Engineer: The target is shikimate kinase from Sporomusaceae: MKNIVLIGMPGSGKSSIGAMVSEKLKTTFLDIDHYIEVKEQKKIPELFLSGEAYFRQIESNAVKELYRENSLVIATGGGIVTRPENMVLLRETGIIFYIERPLPMILASSDLTTRPLLAEDNNKIYTLHQERKHLYENYCHFRIPNHGILEKAAEQIVTIIKESQ

The starting nanobody is: DVQLVESGGGLVQAGGSLRLSCAASGFDFSYYIMYWGRQAPGKGREWVSFILGKAGTTAYASSVKGRFTISRDNAKNTLYLQMNNLKPEDTALYYCAKNWYDLGGKLLLSWGQGTQVTVSS

Computed backbone of the complex, before any changes:
Amino acid sequence: MKNIVLIGMPGSGKSSIGAMVSEKLKTTFLDIDHYIEVKEQKKIPELFLSGEAYFRQIESNAVKELYRENSLVIATGGGIVTRPENMVLLRETGIIFYIERPLPMILASSDLTTRPLLAEDNNKIYTLHQERKHLYENYCHFRIPNHGILEKAAEQIVTIIKESQ
Amino acid sequence: DVQLVESGGGLVQAGGSLRLSCAASGFDFSYYIMYWGRQAPGKGREWVSFILGKAGTTAYASSVKGRFTISRDNAKNTLYLQMNNLKPEDTALYYCAKNWYDLGGKLLLSWGQGTQVTVSS
């Protein structure tokens, strides 16, 4: 089975939906940010203290370590799409799902304090979305709405995967 | 209920080897990322190694890379850590763990009771 890769804005529900998809498909769920934090023994905000470019290189290295796997459900960080080389590798071995959650819903229900680009000013989410929306749209194979019912989003992904097999 | 039982610790001289085991029950072992962590006296718990479910991708802390090898036997629901060229600084209580995510997507860890490794100089 190809990898199942979830992209989208910070707070779009990628980890929650990814975990549900993996349980339904009886496969392994991995959050790339957690993989990085465990491997580096530092939280994402600590890694950003050395600069965004430093973190993006670590993130790209993680993609290189993981993309050759199969049958993984992978939740990615919101900025994974900003380096094209990440998406080339992830698309080579996986199917990319863009998890779309309305920005007001992200602001109302998500803890963004652990997201370095948003922690000091949550309203930067609108600017970040404007900068990244076209990347999510261009790289994804499928767009999956998340309006708060995570099970619905997970079942849409599972249905698409089962139909492609 | 999740149960993780570590074994194989002991006293070994520097330069020696040990193989740790972690017997797992109460979950579908092959679907989960499995971890080894350790806690030296007077220090916090630190990550040592992990291994993905069926695919077997592994990662190691820099302090043990090249000396320790993580592996798993999914038919026996058992996680292993082969520790070679042991050093006194490897002295610690070693734990296995599995991850899981709650409905909110929060990462949680389930740890075993630990097995003591003591490396004499």

Analyst: All structures and outcomes here, whether gains, losses or ties, are computed rather than measured.

Engineer: In binder CDR1, Y31 rests against target K26 and makes a backbone hydrogen bond to T28. What does Y31R do?

Analyst: The modelled interaction gets stronger, and this variant becomes the reference. Arginine keeps those contacts, forms a salt bridge with target E23 and hydrogen-bonds to the backbone of S22 and T27. This polar patch may suit it better than an aromatic ring.

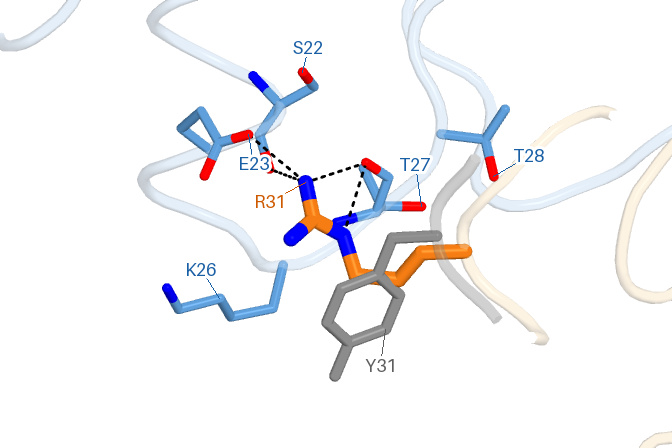
Y31R beside target S22, E23, K26, T27 and T28, with the old side chain gray, the new one orange and target residues blue. Only one of the repeated predictions is pictured each time, with dashes for its possible hydrogen bonds; the description keeps to bonds found in a majority of the models.

Engineer: What about L107P in CDR3, where leucine lies against target H34?

Analyst: It is superior by the score and is carried forward. Proline still meets H34, while binder Y101 gains contacts with target D31 and binder L103 loses its bond to target S16. Proline may help by stiffening the loop.

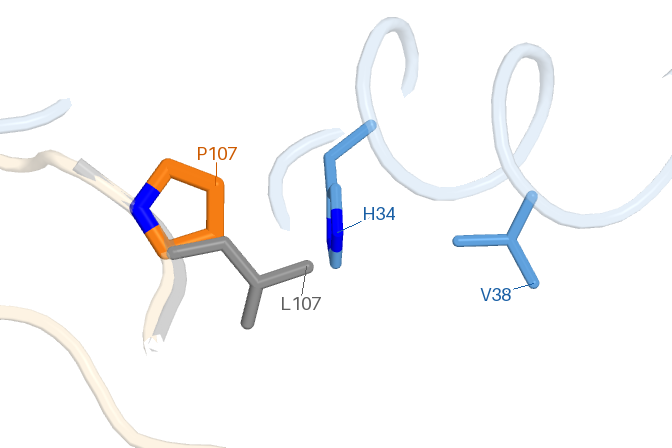
L107P with target H34 and V38.

Engineer: Binder R31 engages target S22, E23 and K26 through T28. How does R31N fare?

Analyst: The modelled interaction gets much weaker, so arginine stays. The nanobody sits differently, with asparagine only grazing target N70. It may fail to anchor CDR1, though the shift obscures the cause.

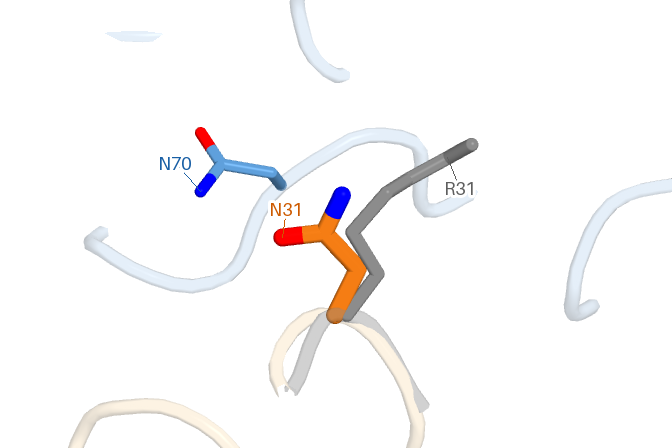
R31N near target N70, with the old binder overlaid on the new pose.

Engineer: N99 in CDR3 only brushes target H34. What happens with N99E?

Analyst: It is computed to be highly favorable and joins the reference. Glutamate hydrogen-bonds to H34, and binder L103 and G105 gain backbone bonds to target S16. Its longer reach probably secures the histidine and helps seat the loop.

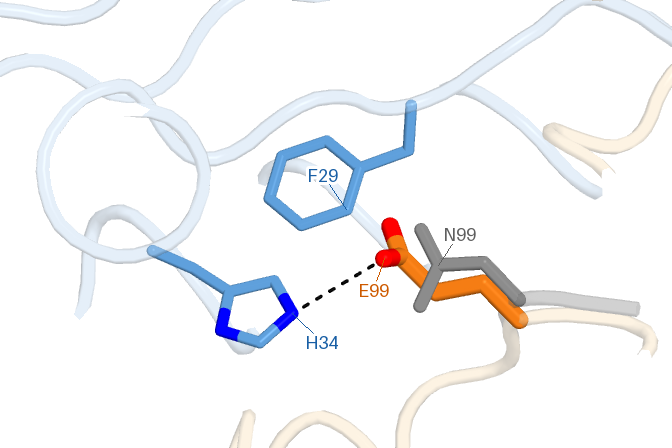
N99E with target F29 and H34.

Engineer: In CDR2, T57 hydrogen-bonds to target E69 and the backbone of E65. And T57K?

Analyst: That variant is inferior by the score. Lysine loses those bonds and merely skims target Y35, E65 and E69. A short, well-placed hydroxyl seems to matter more than a complementary charge.

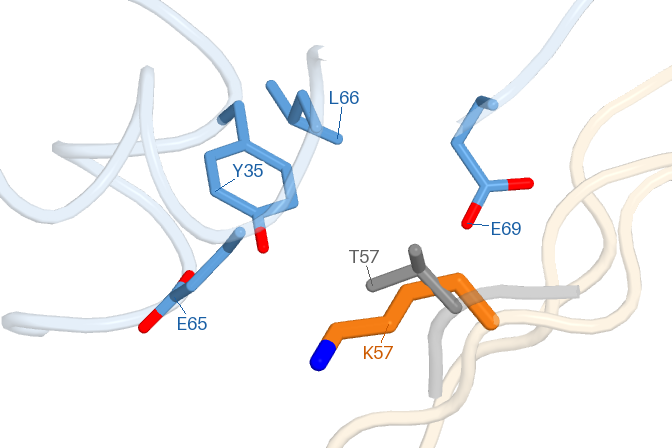
T57K among target Y35, E65, L66 and E69.

Engineer: Binder L52 sits against target L30 and E69. What comes of L52W?

Analyst: The modelled interaction gets far weaker. Tryptophan contacts target L66, E69 and L72, while binder R31 and I33 lose some of their packing. The large ring probably pushes CDR1 out of position.

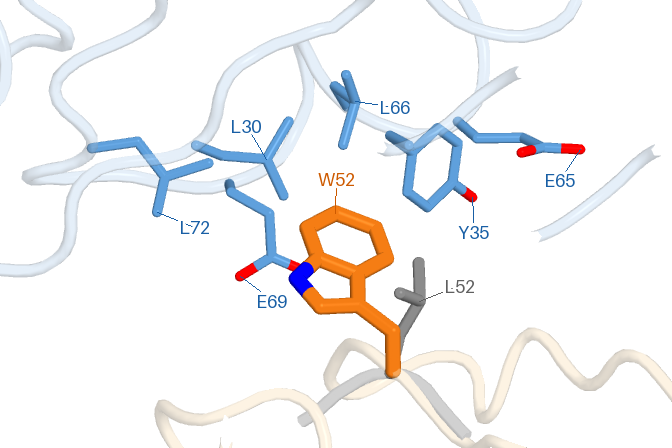
L52W with target L30, Y35, E65, L66, E69 and L72, the old binder overlaid on the new pose.

Engineer: L103 in CDR3 bonds to target S16 through its backbone. Does L103I change anything?

Analyst: It is computed to be neutral, so leucine remains. The same bond persists, which suggests that side-chain branching matters little here.

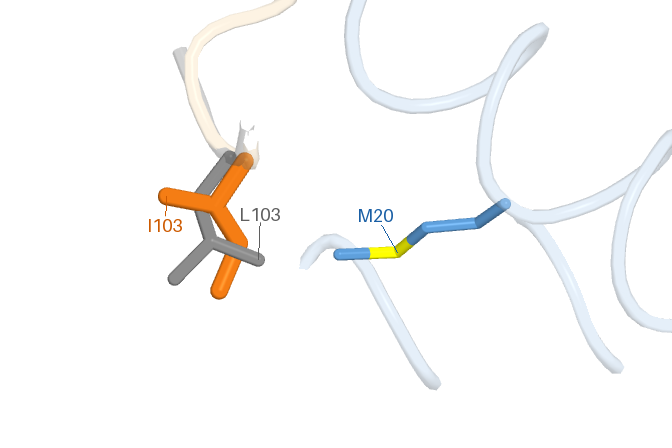
L103I beside target M20.

Engineer: How about R31S, replacing the binder arginine that pairs with target E23 and touches S22 and K26 through T28?

Analyst: The two are level by the score, and arginine is retained. Serine hydrogen-bonds to the backbone of target K26, touches T27 and keeps the backbone bond to T28. The salt bridge therefore looks dispensable in this reference. Bonding to the target's backbone here, shared by arginine and serine but not tyrosine or asparagine, may count for more.

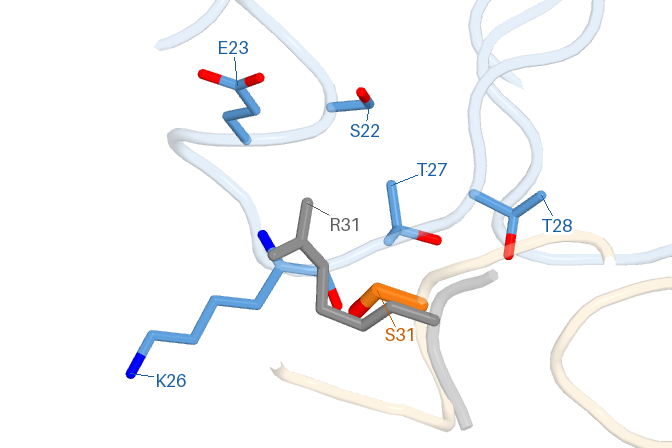
R31S with target S22, E23, K26, T27 and T28.

Engineer: Next door, binder Y32 hydrogen-bonds to target E23. What does Y32K give?

Analyst: It is computed to be unfavorable, although lysine forms a salt bridge with E23. That pairing may not repay the cost of pulling water off the charges, or the ring may help support the loop.

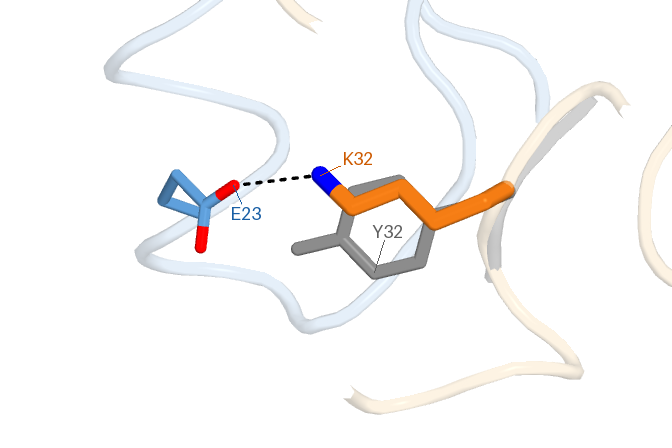
Y32K beside target E23.

Engineer: A59 in CDR2 touches target K39. How does A59Y compare?

Analyst: It is inferior by the score. Tyrosine meets target Y35 instead. Binder R31 and E99 gain contacts, but binder L52 leaves target L30 and binder T57 loses its backbone bond to target E69. The added bulk probably displaces CDR2.

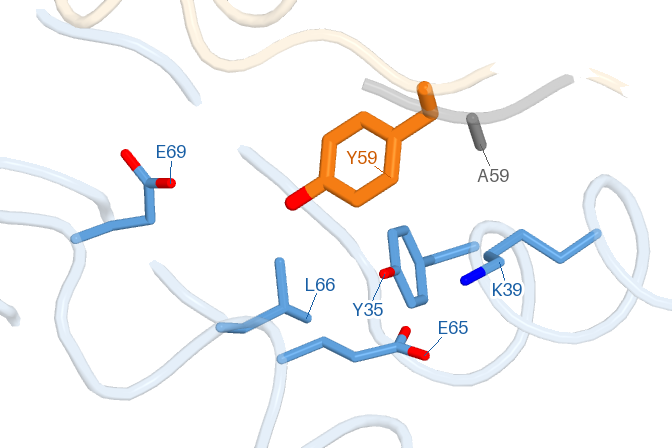
A59Y among target Y35, K39, E65, L66 and E69.

Engineer: Binder G53 hardly reaches target T28. What about G53H?

Analyst: The modelled interaction is essentially unchanged. Histidine lies against target T28 and L72 and bonds to the backbone of N70. Losses elsewhere may offset this: binder R31 leaves target T27, and binder G105 loses its bond to target S16.

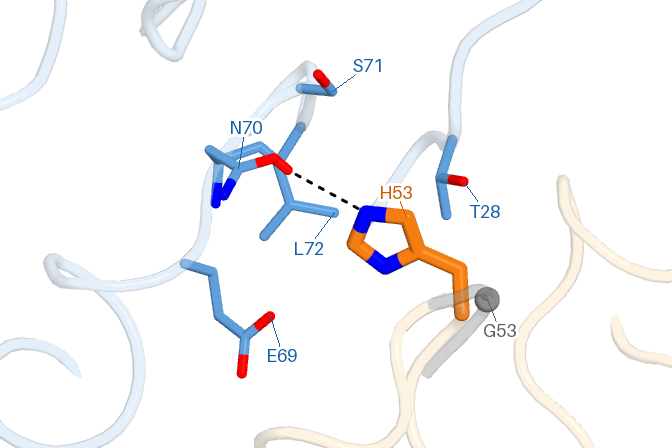
G53H with target T28, E69, N70, S71 and L72.

Engineer: And G56N, where the binder's glycine grazes target E69?

Analyst: It ties with the reference by the score. Asparagine also only grazes E69, so this position seems peripheral, although binder L103 loses its bond to target S16.

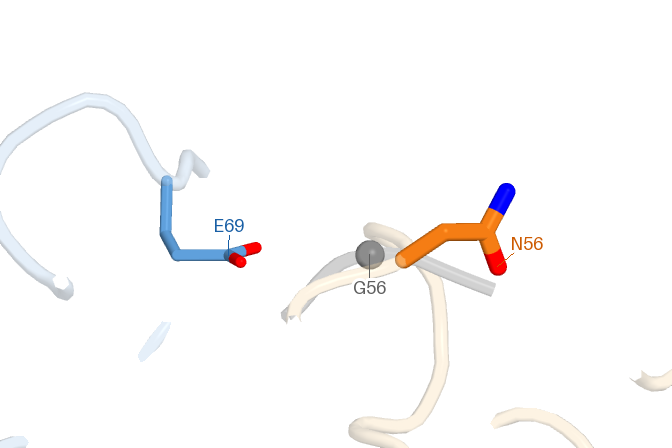
G56N near target E69.

Engineer: G105 in CDR3 makes a backbone hydrogen bond to target S16. What does G105Q do?

Analyst: The substitution is computed to be strongly unfavorable. Glutamine makes only glancing contact with target S15 and S16, and the backbone bonds from binder positions 103 and 105 disappear. The turn may need glycine's small size or unusual backbone angles.

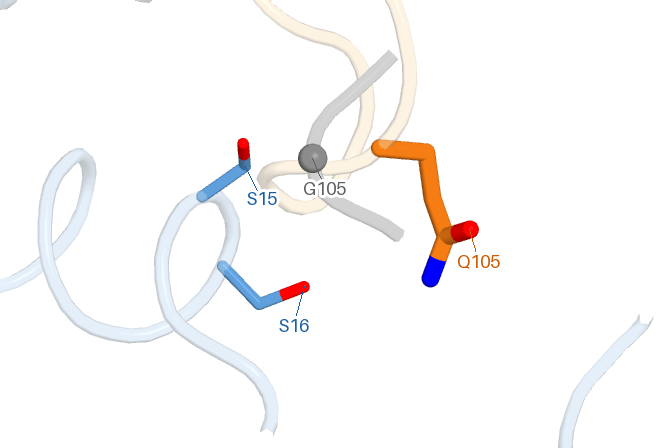
G105Q beside target S15 and S16.

Engineer: Binder G104 also bonds to target S16 through its backbone. How does G104S fare?

Analyst: The modelled interaction holds steady, and glycine stays. Serine keeps that bond, while binder L103 and G105 lose theirs. The contacts do not explain why those losses are tolerated here.

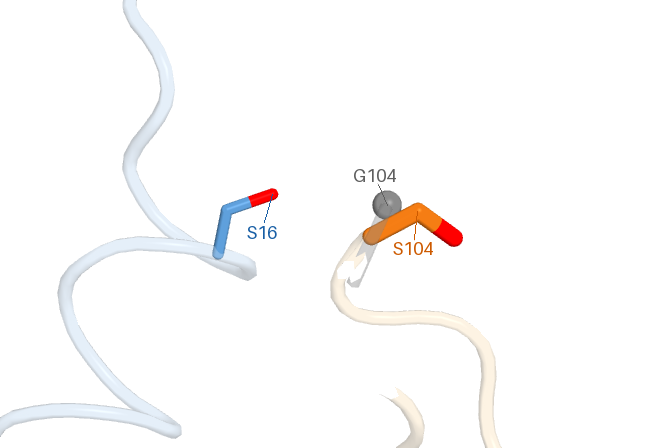
G104S with target S16.

Engineer: Back at binder G53, with its faint contact to target T28, what about G53D?

Analyst: It is comparable by the score and is not adopted. Aspartate rests against T28 and hydrogen-bonds to it, but lies near target E69. Repulsion between the two acids may cancel the benefit.

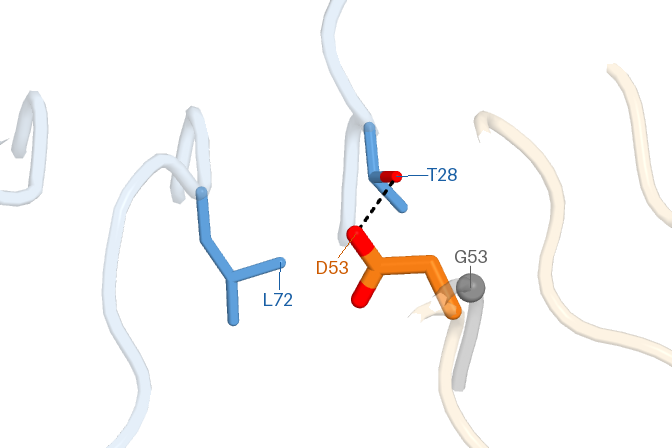
G53D beside target T28 and L72.

Engineer: Y101 in CDR3 lies against target F29 and D31. What follows from Y101R?

Analyst: The modelled interaction gets much weaker. Arginine touches target A19 and F29 but no longer packs against D31, and binder L103 and G105 lose their bonds to target S16. The flat ring probably braces CDR3 in a way that a flexible chain cannot.

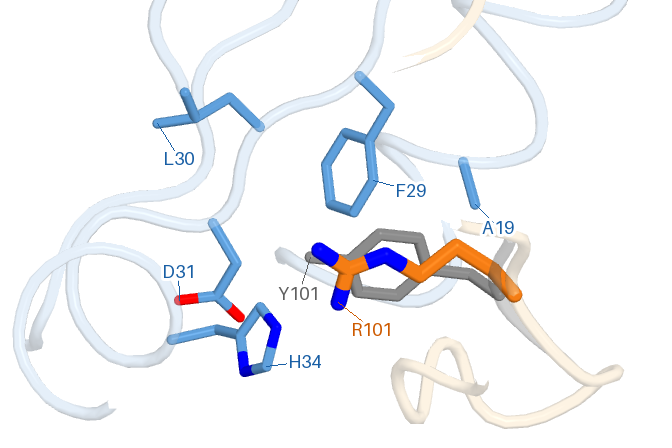
Y101R among target A19, F29, L30, D31 and H34.

Engineer: S30 in CDR1 just brushes target T28. And S30A?

Analyst: The computed effect is neutral. Alanine makes the same marginal contact, suggesting that the hydroxyl contributes little.

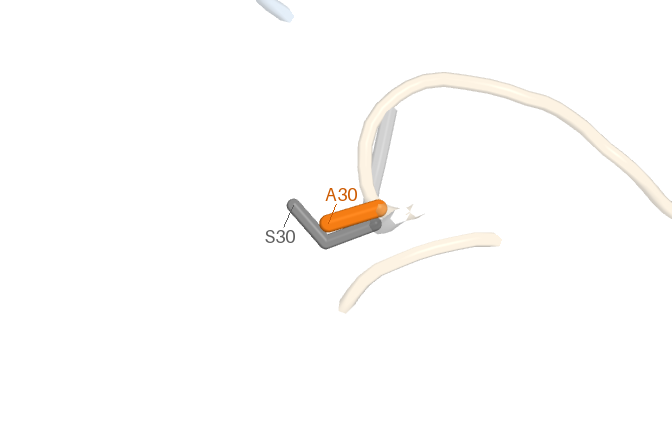
S30A, with no target residue close enough to draw.

Engineer: What does G105A do, given that binder glycine's backbone bond to target S16?

Analyst: It is inferior by the score. Alanine presses against target S15 and S16, but binder positions 103 through 105 lose their backbone bonds. Even a methyl group appears to disturb the turn, though at a smaller predicted cost than glutamine.

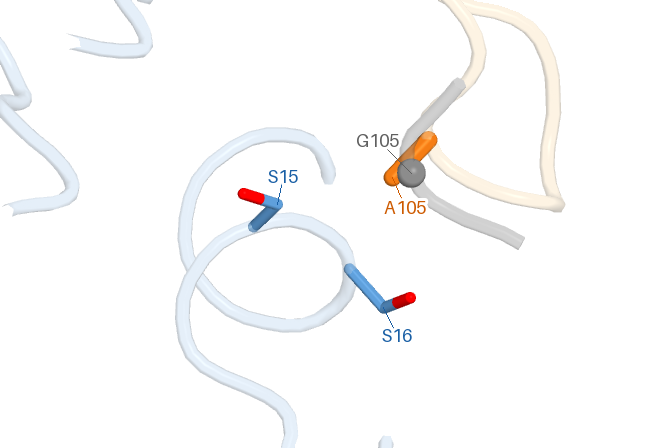
G105A with target S15 and S16.

Engineer: Which design is best overall?

Analyst: Y31R+N99E+L107P, which is far superior to the start by the score and has a confidently predicted interface. Its sequence is: DVQLVESGGGLVQAGGSLRLSCAASGFDFSRYIMYWGRQAPGKGREWVSFILGKAGTTAYASSVKGRFTISRDNAKNTLYLQMNNLKPEDTALYYCAKEWYDLGGKPLLSWGQGTQVTVSS

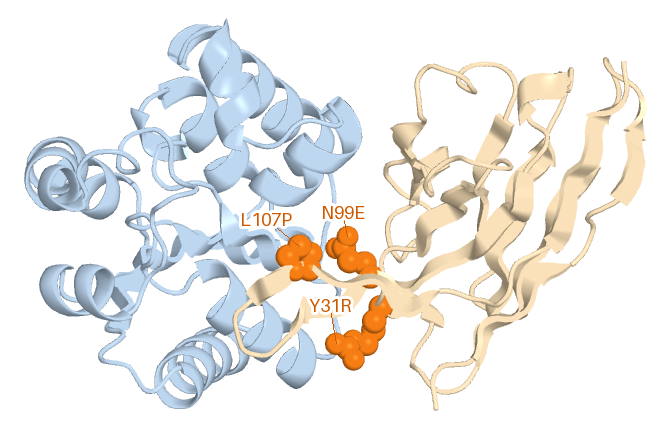
The whole final complex, with the target pale blue, the binder pale orange and side chains that differ from the start as orange spheres.

Engineer: What does this target want from a binder?

Analyst: In CDR3, the predictions favor glutamate at 99 and proline at 107 against target H34, tyrosine at 101 against target F29 and D31, and glycine at 105 beside target S16. In CDR1, they favor arginine or serine at 31, bonding to the target's backbone, and tyrosine at 32 facing target E23. In CDR2, they prefer modest side chains: leucine at 52 against target L30, threonine at 57 bonding to target E65 and E69, and alanine at 59 by target K39. Binder I33, Y35, W47 and F50 supply further packing, but no variant tests them.

The substitutions tried at binder positions 30, 53, 56, 103 and 104 make little computed difference. The predictions disfavor asparagine at 31, bulky rings at 52 or 59, a side chain at 105, and positive charge at 32, 57 or 101, even with acidic target residues nearby.